Nanobody design against a Cryomorphaceae cold shock domain-containing protein

Target sequence: MSADKELRKGKVKFYIDEKLFGFLNDLETDREIYIPVAGLIDEIRKNDIVSYREVDGTNGPEAIDVKITKL

Starting nanobody, numbered sequentially along the chain: QVQLQESGGGLVQAGGSLRLSCAASGSTSNINYMGWYRQAPGKEREQVAGIFISGRTNYADSVKGRFTISRDNDTVYLQMNSLKPEDTAVYYCAAARRRPSPGWEGKVYWGQGTQVTVSS

Co-folded model of the target and the binder:
Amino acid sequence: MSADKELRKGKVKFYIDEKLFGFLNDLETDREIYIPVAGLIDEIRKNDIVSYREVDGTNGPEAIDVKITKL
Amino acid sequence: QVQLQESGGGLVQAGGSLRLSCAASGSTSNINYMGWYRQAPGKEREQVAGIFISGRTNYADSVKGRFTISRDNDTVYLQMNSLKPEDTAVYYCAAARRRPSPGWEGKVYWGQGTQVTVSS
């Protein structure tokens, strides 16, 4: 069964406003996923719990539709 | 495919105000972030303010309480009050456009900049 853009949860590892990117760790798999500013719905900070979807970006997997959420 | 045009820069005395505008044109659907950045001679470019599609905003510490970012459709504004000589810089508009499909190519678009000069 194909896994299209499923909604996942992650914890923001860091986000650097000046560089317009950050990373999160997926809460289930512990994978590190790149967060471009283009993927953000909300401002995020280190340790925020977010929902997101993973897509294939130009330089590998990226998080999109990133917004603050609850566990 | 997004073009950004800044306006509103100029020369102003310390303590004065300016309002910058940046209009986006071209393929502007799904712009999820717009922001203002600045670069003074001999310094690295720094973030001034950002506004997200949610409406949430953020600011550099150096401008909190003096500058306000706002957005109306595809135009972003920066109201700059209580200007200081240290605010002298070229101000750049940035926009990020979301493309929700596989093979997505996240891209940040930049304007050409507008000069703000604050004299003492």

All structures and binding changes here were computed, not observed.

Trial 1 changed binder Asn32 to Arg, Phe52 to Asn, Ser101 to Asp and Trp104 to Phe. The variant was expected to fall short of the starting design in binding, and could not be placed reliably. Asn32 had hydrogen-bonded to the target backbone at Val37, Ala38 and Leu40, Phe52 had covered target Leu40 through Glu43, and Trp104 had rested against a patch including target Pro36, Val55 and Ile64. Disturbing these together may have left too little support.

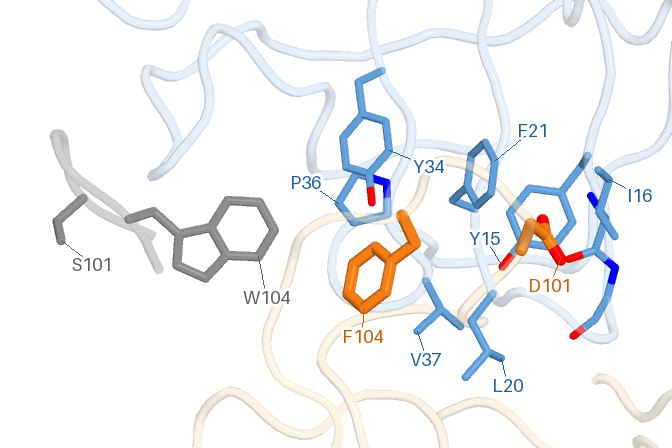
Trp104 to Phe and Ser101 to Asp on the earlier pose near target Tyr15, Leu20 and Pro36, with old side chains gray, new ones orange and target residues blue. The close-ups each come from a single predicted structure, whose polar contacts are dashed; the discussion ignores those that don't recur across predictions.

Trial 2 changed binder Arg56 to Asn and Ala96 to Phe, making the nanobody less sticky in the prediction. Its pose was uncertain. Arg56 had leaned on target Glu43 and Ala96 on target Ala38, where a phenyl ring may not fit.

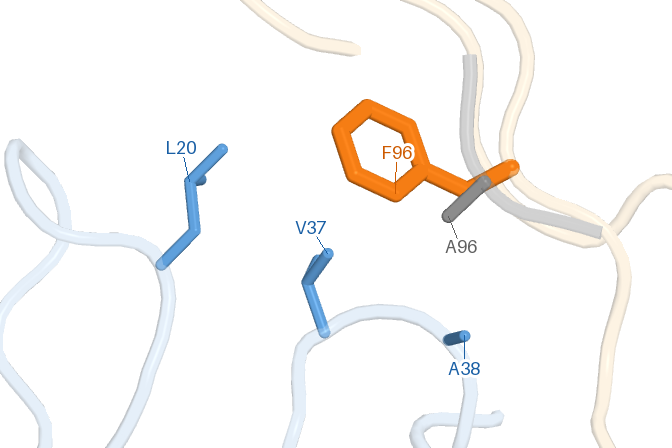
Ala96 to Phe beside target Leu20, Val37 and Ala38.

Trial 3 changed binder Asn32 to Gln, Thr57 to Ser, Arg98 to Gln and Gly106 to Phe. These were predicted to destabilize the complex, and no dependable pose emerged. Gln98 could not preserve the salt bridge to target Asp65, and the longer Gln32 may have overshot the target backbone.

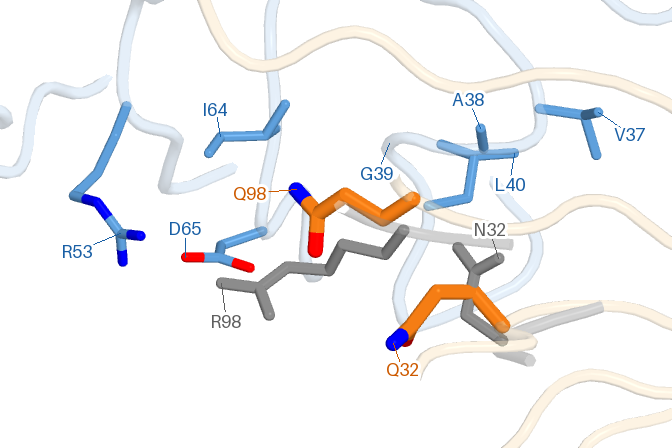
Asn32 to Gln and Arg98 to Gln on the earlier pose near target Ala38, Leu40 and Asp65.

Trial 4 changed binder Phe52 to Tyr, Ala96 to Gly, Arg97 to Trp and Trp104 to Met. The predicted binding outlook was strongly positive, and this became the best design so far. Tyr52 lay against target Leu40, Asp42 and Glu43, while Gly96 and Trp97 only grazed the target. Met104 gave up the tryptophan's contacts. Binder Arg98 lost its salt bridge, but Arg99 formed one with target Glu62 and met target Val55. These shifts did not readily explain so large a gain.

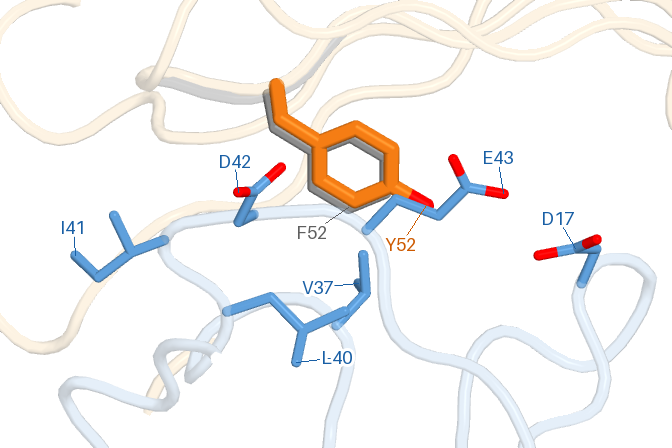
Phe52 to Tyr beside target Leu40, Asp42 and Glu43.

Trial 5 changed binder Arg56 to Ser and Gly96 back to Ala. The variant was expected to surpass the best design so far in binding, and replaced it. Ser56 traded a salt bridge with target Asp42 for a hydrogen bond to the backbone of target Glu43, and Ala96 restored packing on target Ala38. Binder Asn58 moved its hydrogen bond from target Glu43 to Asp17. Small, close-fitting side chains seemed to suit both sites.

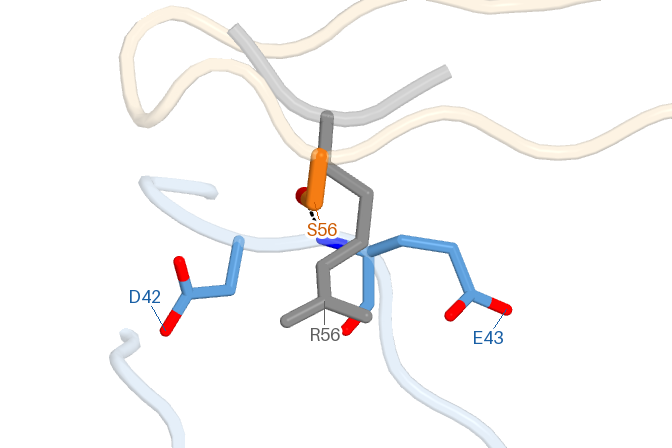
Arg56 to Ser beside target Asp42 and Glu43.

Trial 6 returned binder Tyr52 to Phe and Ser56 to Arg, leaving the nanobody far less sticky in the prediction, with its placement in doubt. Both hydroxyls facing target Leu40 through Glu43 were gone, including the one bonded to the backbone.

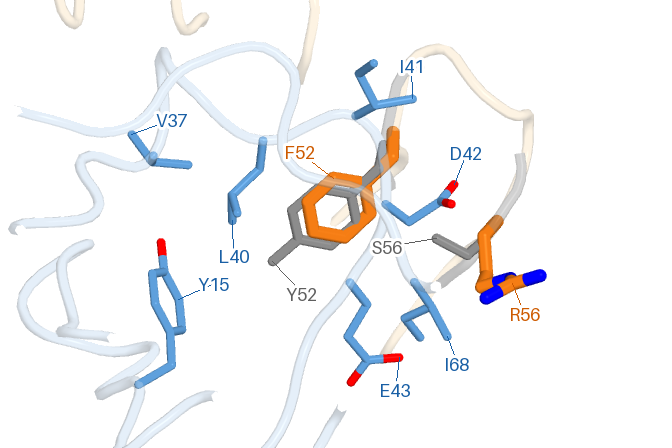
Tyr52 to Phe and Ser56 to Arg near target Leu40, Asp42 and Glu43.

Trial 7 changed binder Asn32 to Tyr and Arg98 to His. The computed complex was greatly destabilized and had no trustworthy pose. Arg98 had only brushed the target, so the likelier cause was replacing the compact Asn32 amide, which bonded to the target backbone, with a bulky ring.

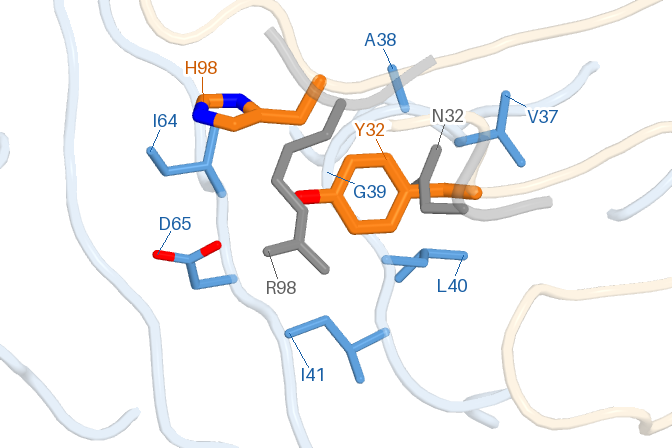
Asn32 to Tyr and Arg98 to His near target Ala38, Leu40 and Asp65.

Trial 8 changed binder Pro102 to Asp and Gly103 to Arg. The predicted binding outlook was about neutral, and neither change was kept. Neither new residue held a steady contact, which probably explained the tolerance for charge. Binder Glu105 lost its hydrogen bond to target Thr58 at no evident cost.

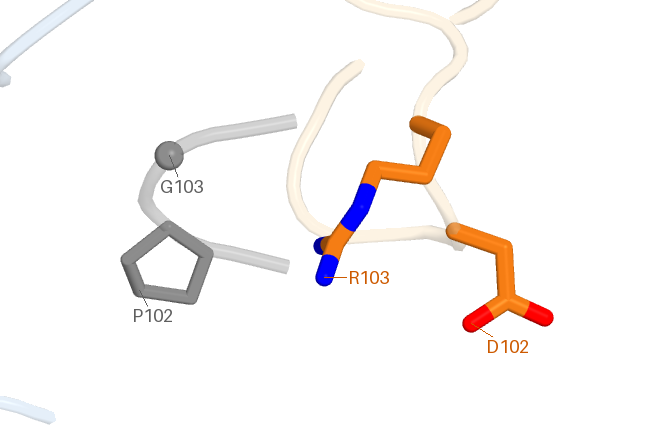
Pro102 to Asp and Gly103 to Arg, with the old binder laid onto the new pose and no target residue close enough to draw.

Trial 9 changed binder Tyr52 to Phe, Ser56 to Arg, Trp97 to Arg and Pro102 to Ser. Binding was expected to fall far short of the best design so far. Phe52 kept the ring's contacts, but Arg56 lay against target Asp42 instead of bonding to the Glu43 backbone. Binder Ile53 lost its packing on target Ile41, and Ser54 its hydrogen bonds there. That loosening of CDR2 apparently outweighed a restored salt bridge between binder Arg98 and target Asp65.

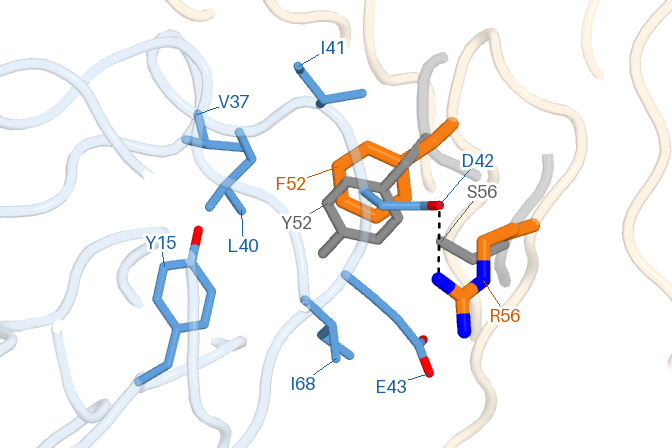
Tyr52 to Phe and Ser56 to Arg near target Ile41, Asp42 and Glu43.

Trial 10 changed binder Tyr52 to Phe and Glu105 to Pro, which the prediction rated less sticky. Phe52 touched the same target residues as Tyr, while Pro105 lost the hydrogen bond to target Thr58 and binder Gly103 gained a backbone bond to target Asp56. Since the Thr58 bond had been dispensable in trial 8, the missing tyrosine hydroxyl or the proline's rigidity seemed likelier causes.

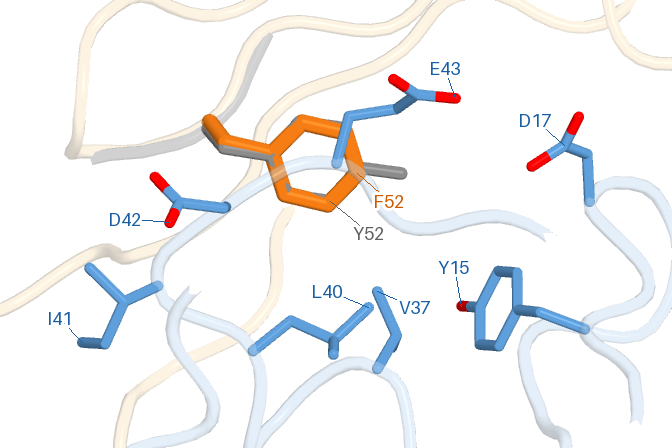
Tyr52 to Phe beside target Leu40, Asp42 and Glu43.

Trial 11 changed binder Tyr33 to Met and Ser56 to Pro. The pair was predicted to destabilize the complex severely, and the pose was unresolved. Tyr33 had covered hydrophobic target Leu20 and Val37, which a flexible chain might do less well, and proline could not donate the serine's hydrogen bond.

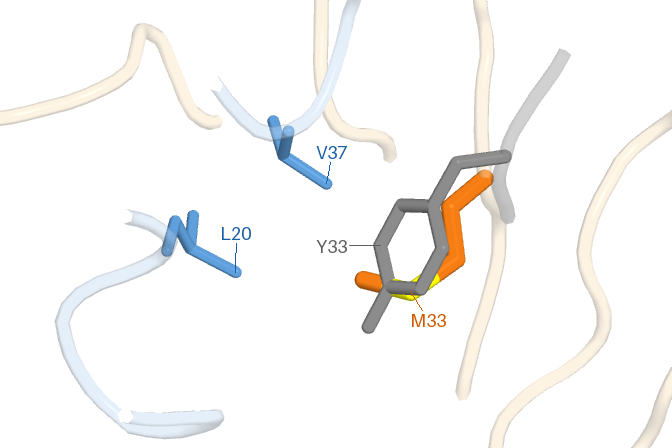
Tyr33 to Met beside target Leu20 and Val37.

Trial 12 changed binder Tyr33 to Leu, Arg98 to Lys, Pro102 to Thr and Glu105 to Pro. The predicted binding outlook was strongly negative, without a reliable pose. The ring over target Leu20 and Val37 was again removed, though the accompanying CDR3 changes could also have contributed.

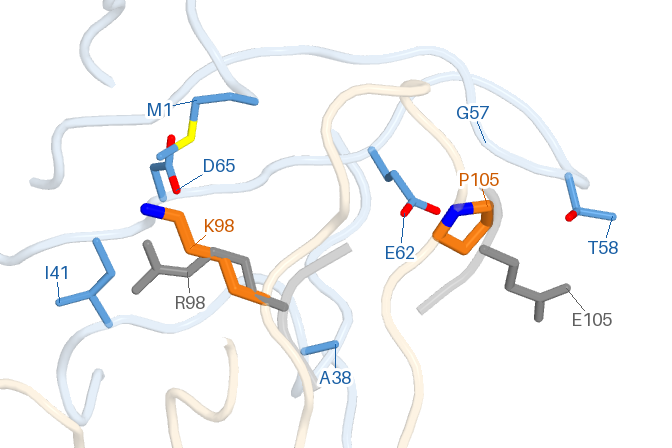
Glu105 to Pro and Arg98 to Lys near target Thr58, Glu62 and Asp65.

Trial 13 changed binder Ser54 to Ala and Pro102 to Asn. The variant was expected to bind far more weakly than the best design so far. Ala54 still touched target Ile41 but lost the hydrogen bonds to its backbone and to target Asp42. Position 102 had tolerated Asp and scarcely met the target, so the missing serine hydroxyl was the probable cause.

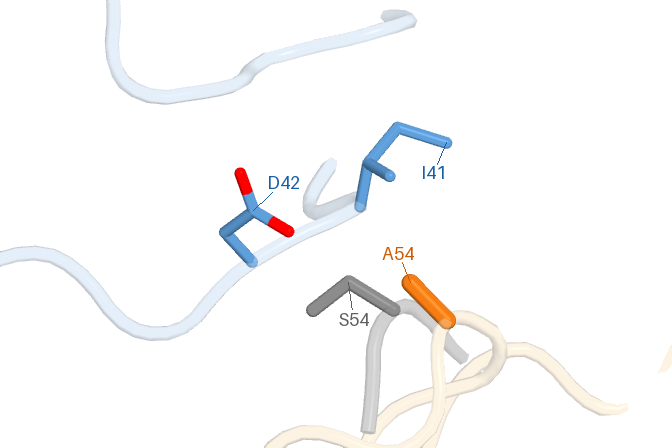
Ser54 to Ala beside target Ile41 and Asp42.

Trial 14 changed binder Tyr33 to Leu, Tyr52 to Thr, Ser56 to Asp and Ala96 to Val. The modelled nanobody was far less sticky and could not be positioned with confidence. Both interface tyrosines were lost, binder Asp56 brought negative charge toward acidic target Asp42 and Glu43, and Val96 may have crowded target Ala38.

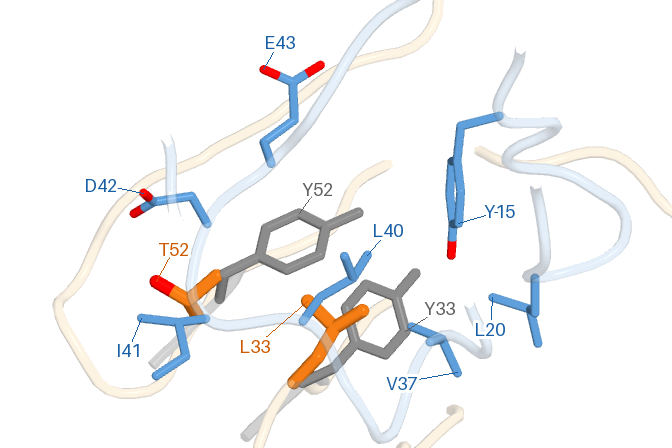
Tyr52 to Thr and Tyr33 to Leu on the earlier pose near target Leu20, Val37 and Leu40.

Trial 15 changed binder Arg99 to Thr and Gly103 to Met. These were predicted to stabilize the complex, giving a new best design so far. Thr99 gave up the salt bridge to target Glu62, but binder Arg98 now paired with that glutamate and packed against target Ile64. Met103 reached target Asp56, where glycine had made no steady contact. The added packing plausibly helped.

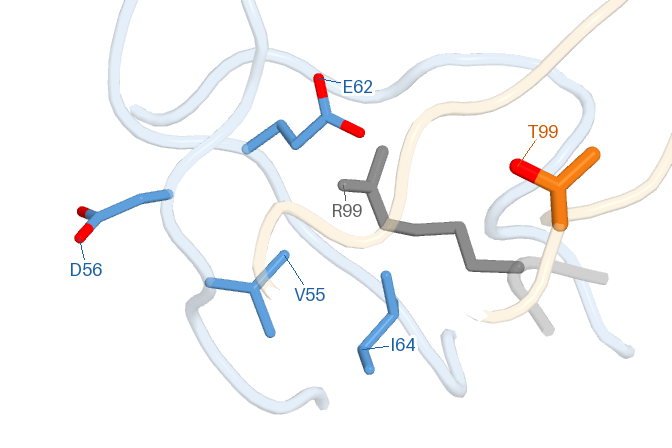
Arg99 to Thr near target Val55, Glu62 and Ile64.

Trial 16 changed binder Asn32 to Phe, Ser56 to Arg, Trp97 to Phe and Arg98 to Lys. The predicted binding outlook was strongly negative and the pose doubtful. Phe32 lacked the amide that had bonded to the target backbone, Ser56's hydroxyl was gone, and Lys98 may not have matched arginine's fit against target Glu62 and Ile64.

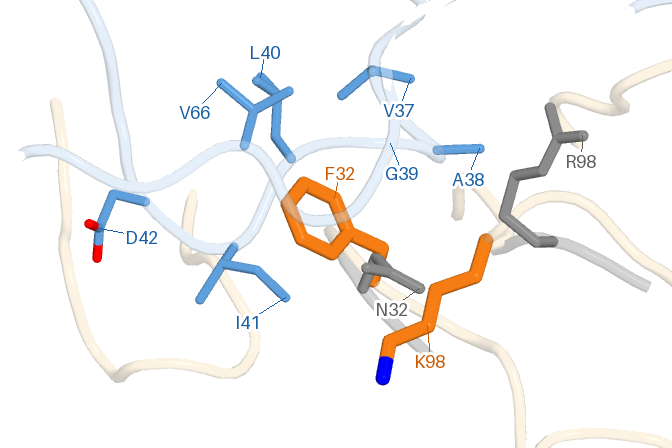
Asn32 to Phe and Arg98 to Lys on the earlier pose near target Ala38, Leu40 and Ile41.

The best design overall came from trial 15, with a confidently modelled interface and far better predicted binding than the start. It carried Phe52 to Tyr, Arg56 to Ser, Arg97 to Trp, Arg99 to Thr, Gly103 to Met and Trp104 to Met.

Final sequence: QVQLQESGGGLVQAGGSLRLSCAASGSTSNINYMGWYRQAPGKEREQVAGIYISGSTNYADSVKGRFTISRDNDTVYLQMNSLKPEDTAVYYCAAAWRTPSPMMEGKVYWGQGTQVTVSS

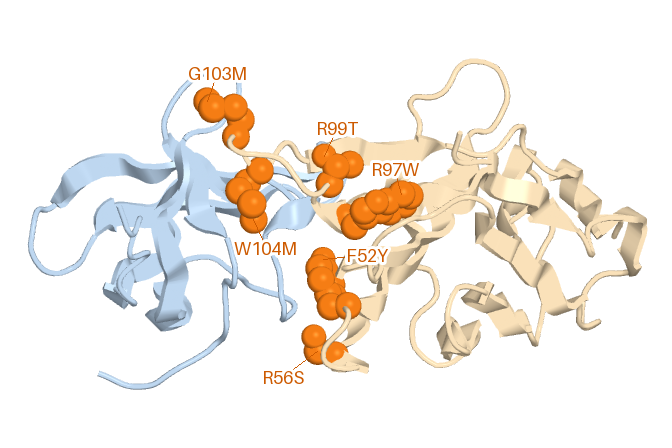
The final complex, with the target pale blue, the binder pale orange and side chains differing from the start as orange spheres.

The predictions favored small polar binder side chains that hydrogen-bond to the target backbone from Ala38 to Glu43: Asn32, Ser54 and Ser56. They also favored binder Tyr33 over target Leu20 and Val37, Tyr52 along target Leu40, Asp42 and Glu43, and a small Ala96 against target Ala38. In CDR3, the preferred arrangement set Arg98 against target Glu62 and Ile64, and Met103 against target Asp56. Changes always came in groups, so each preference remained an inference. On that evidence, the things to avoid were larger residues at binder positions 32 and 96, loss of either tyrosine ring or the Ser54 hydroxyl, and Arg, Pro or Asp in place of Ser56.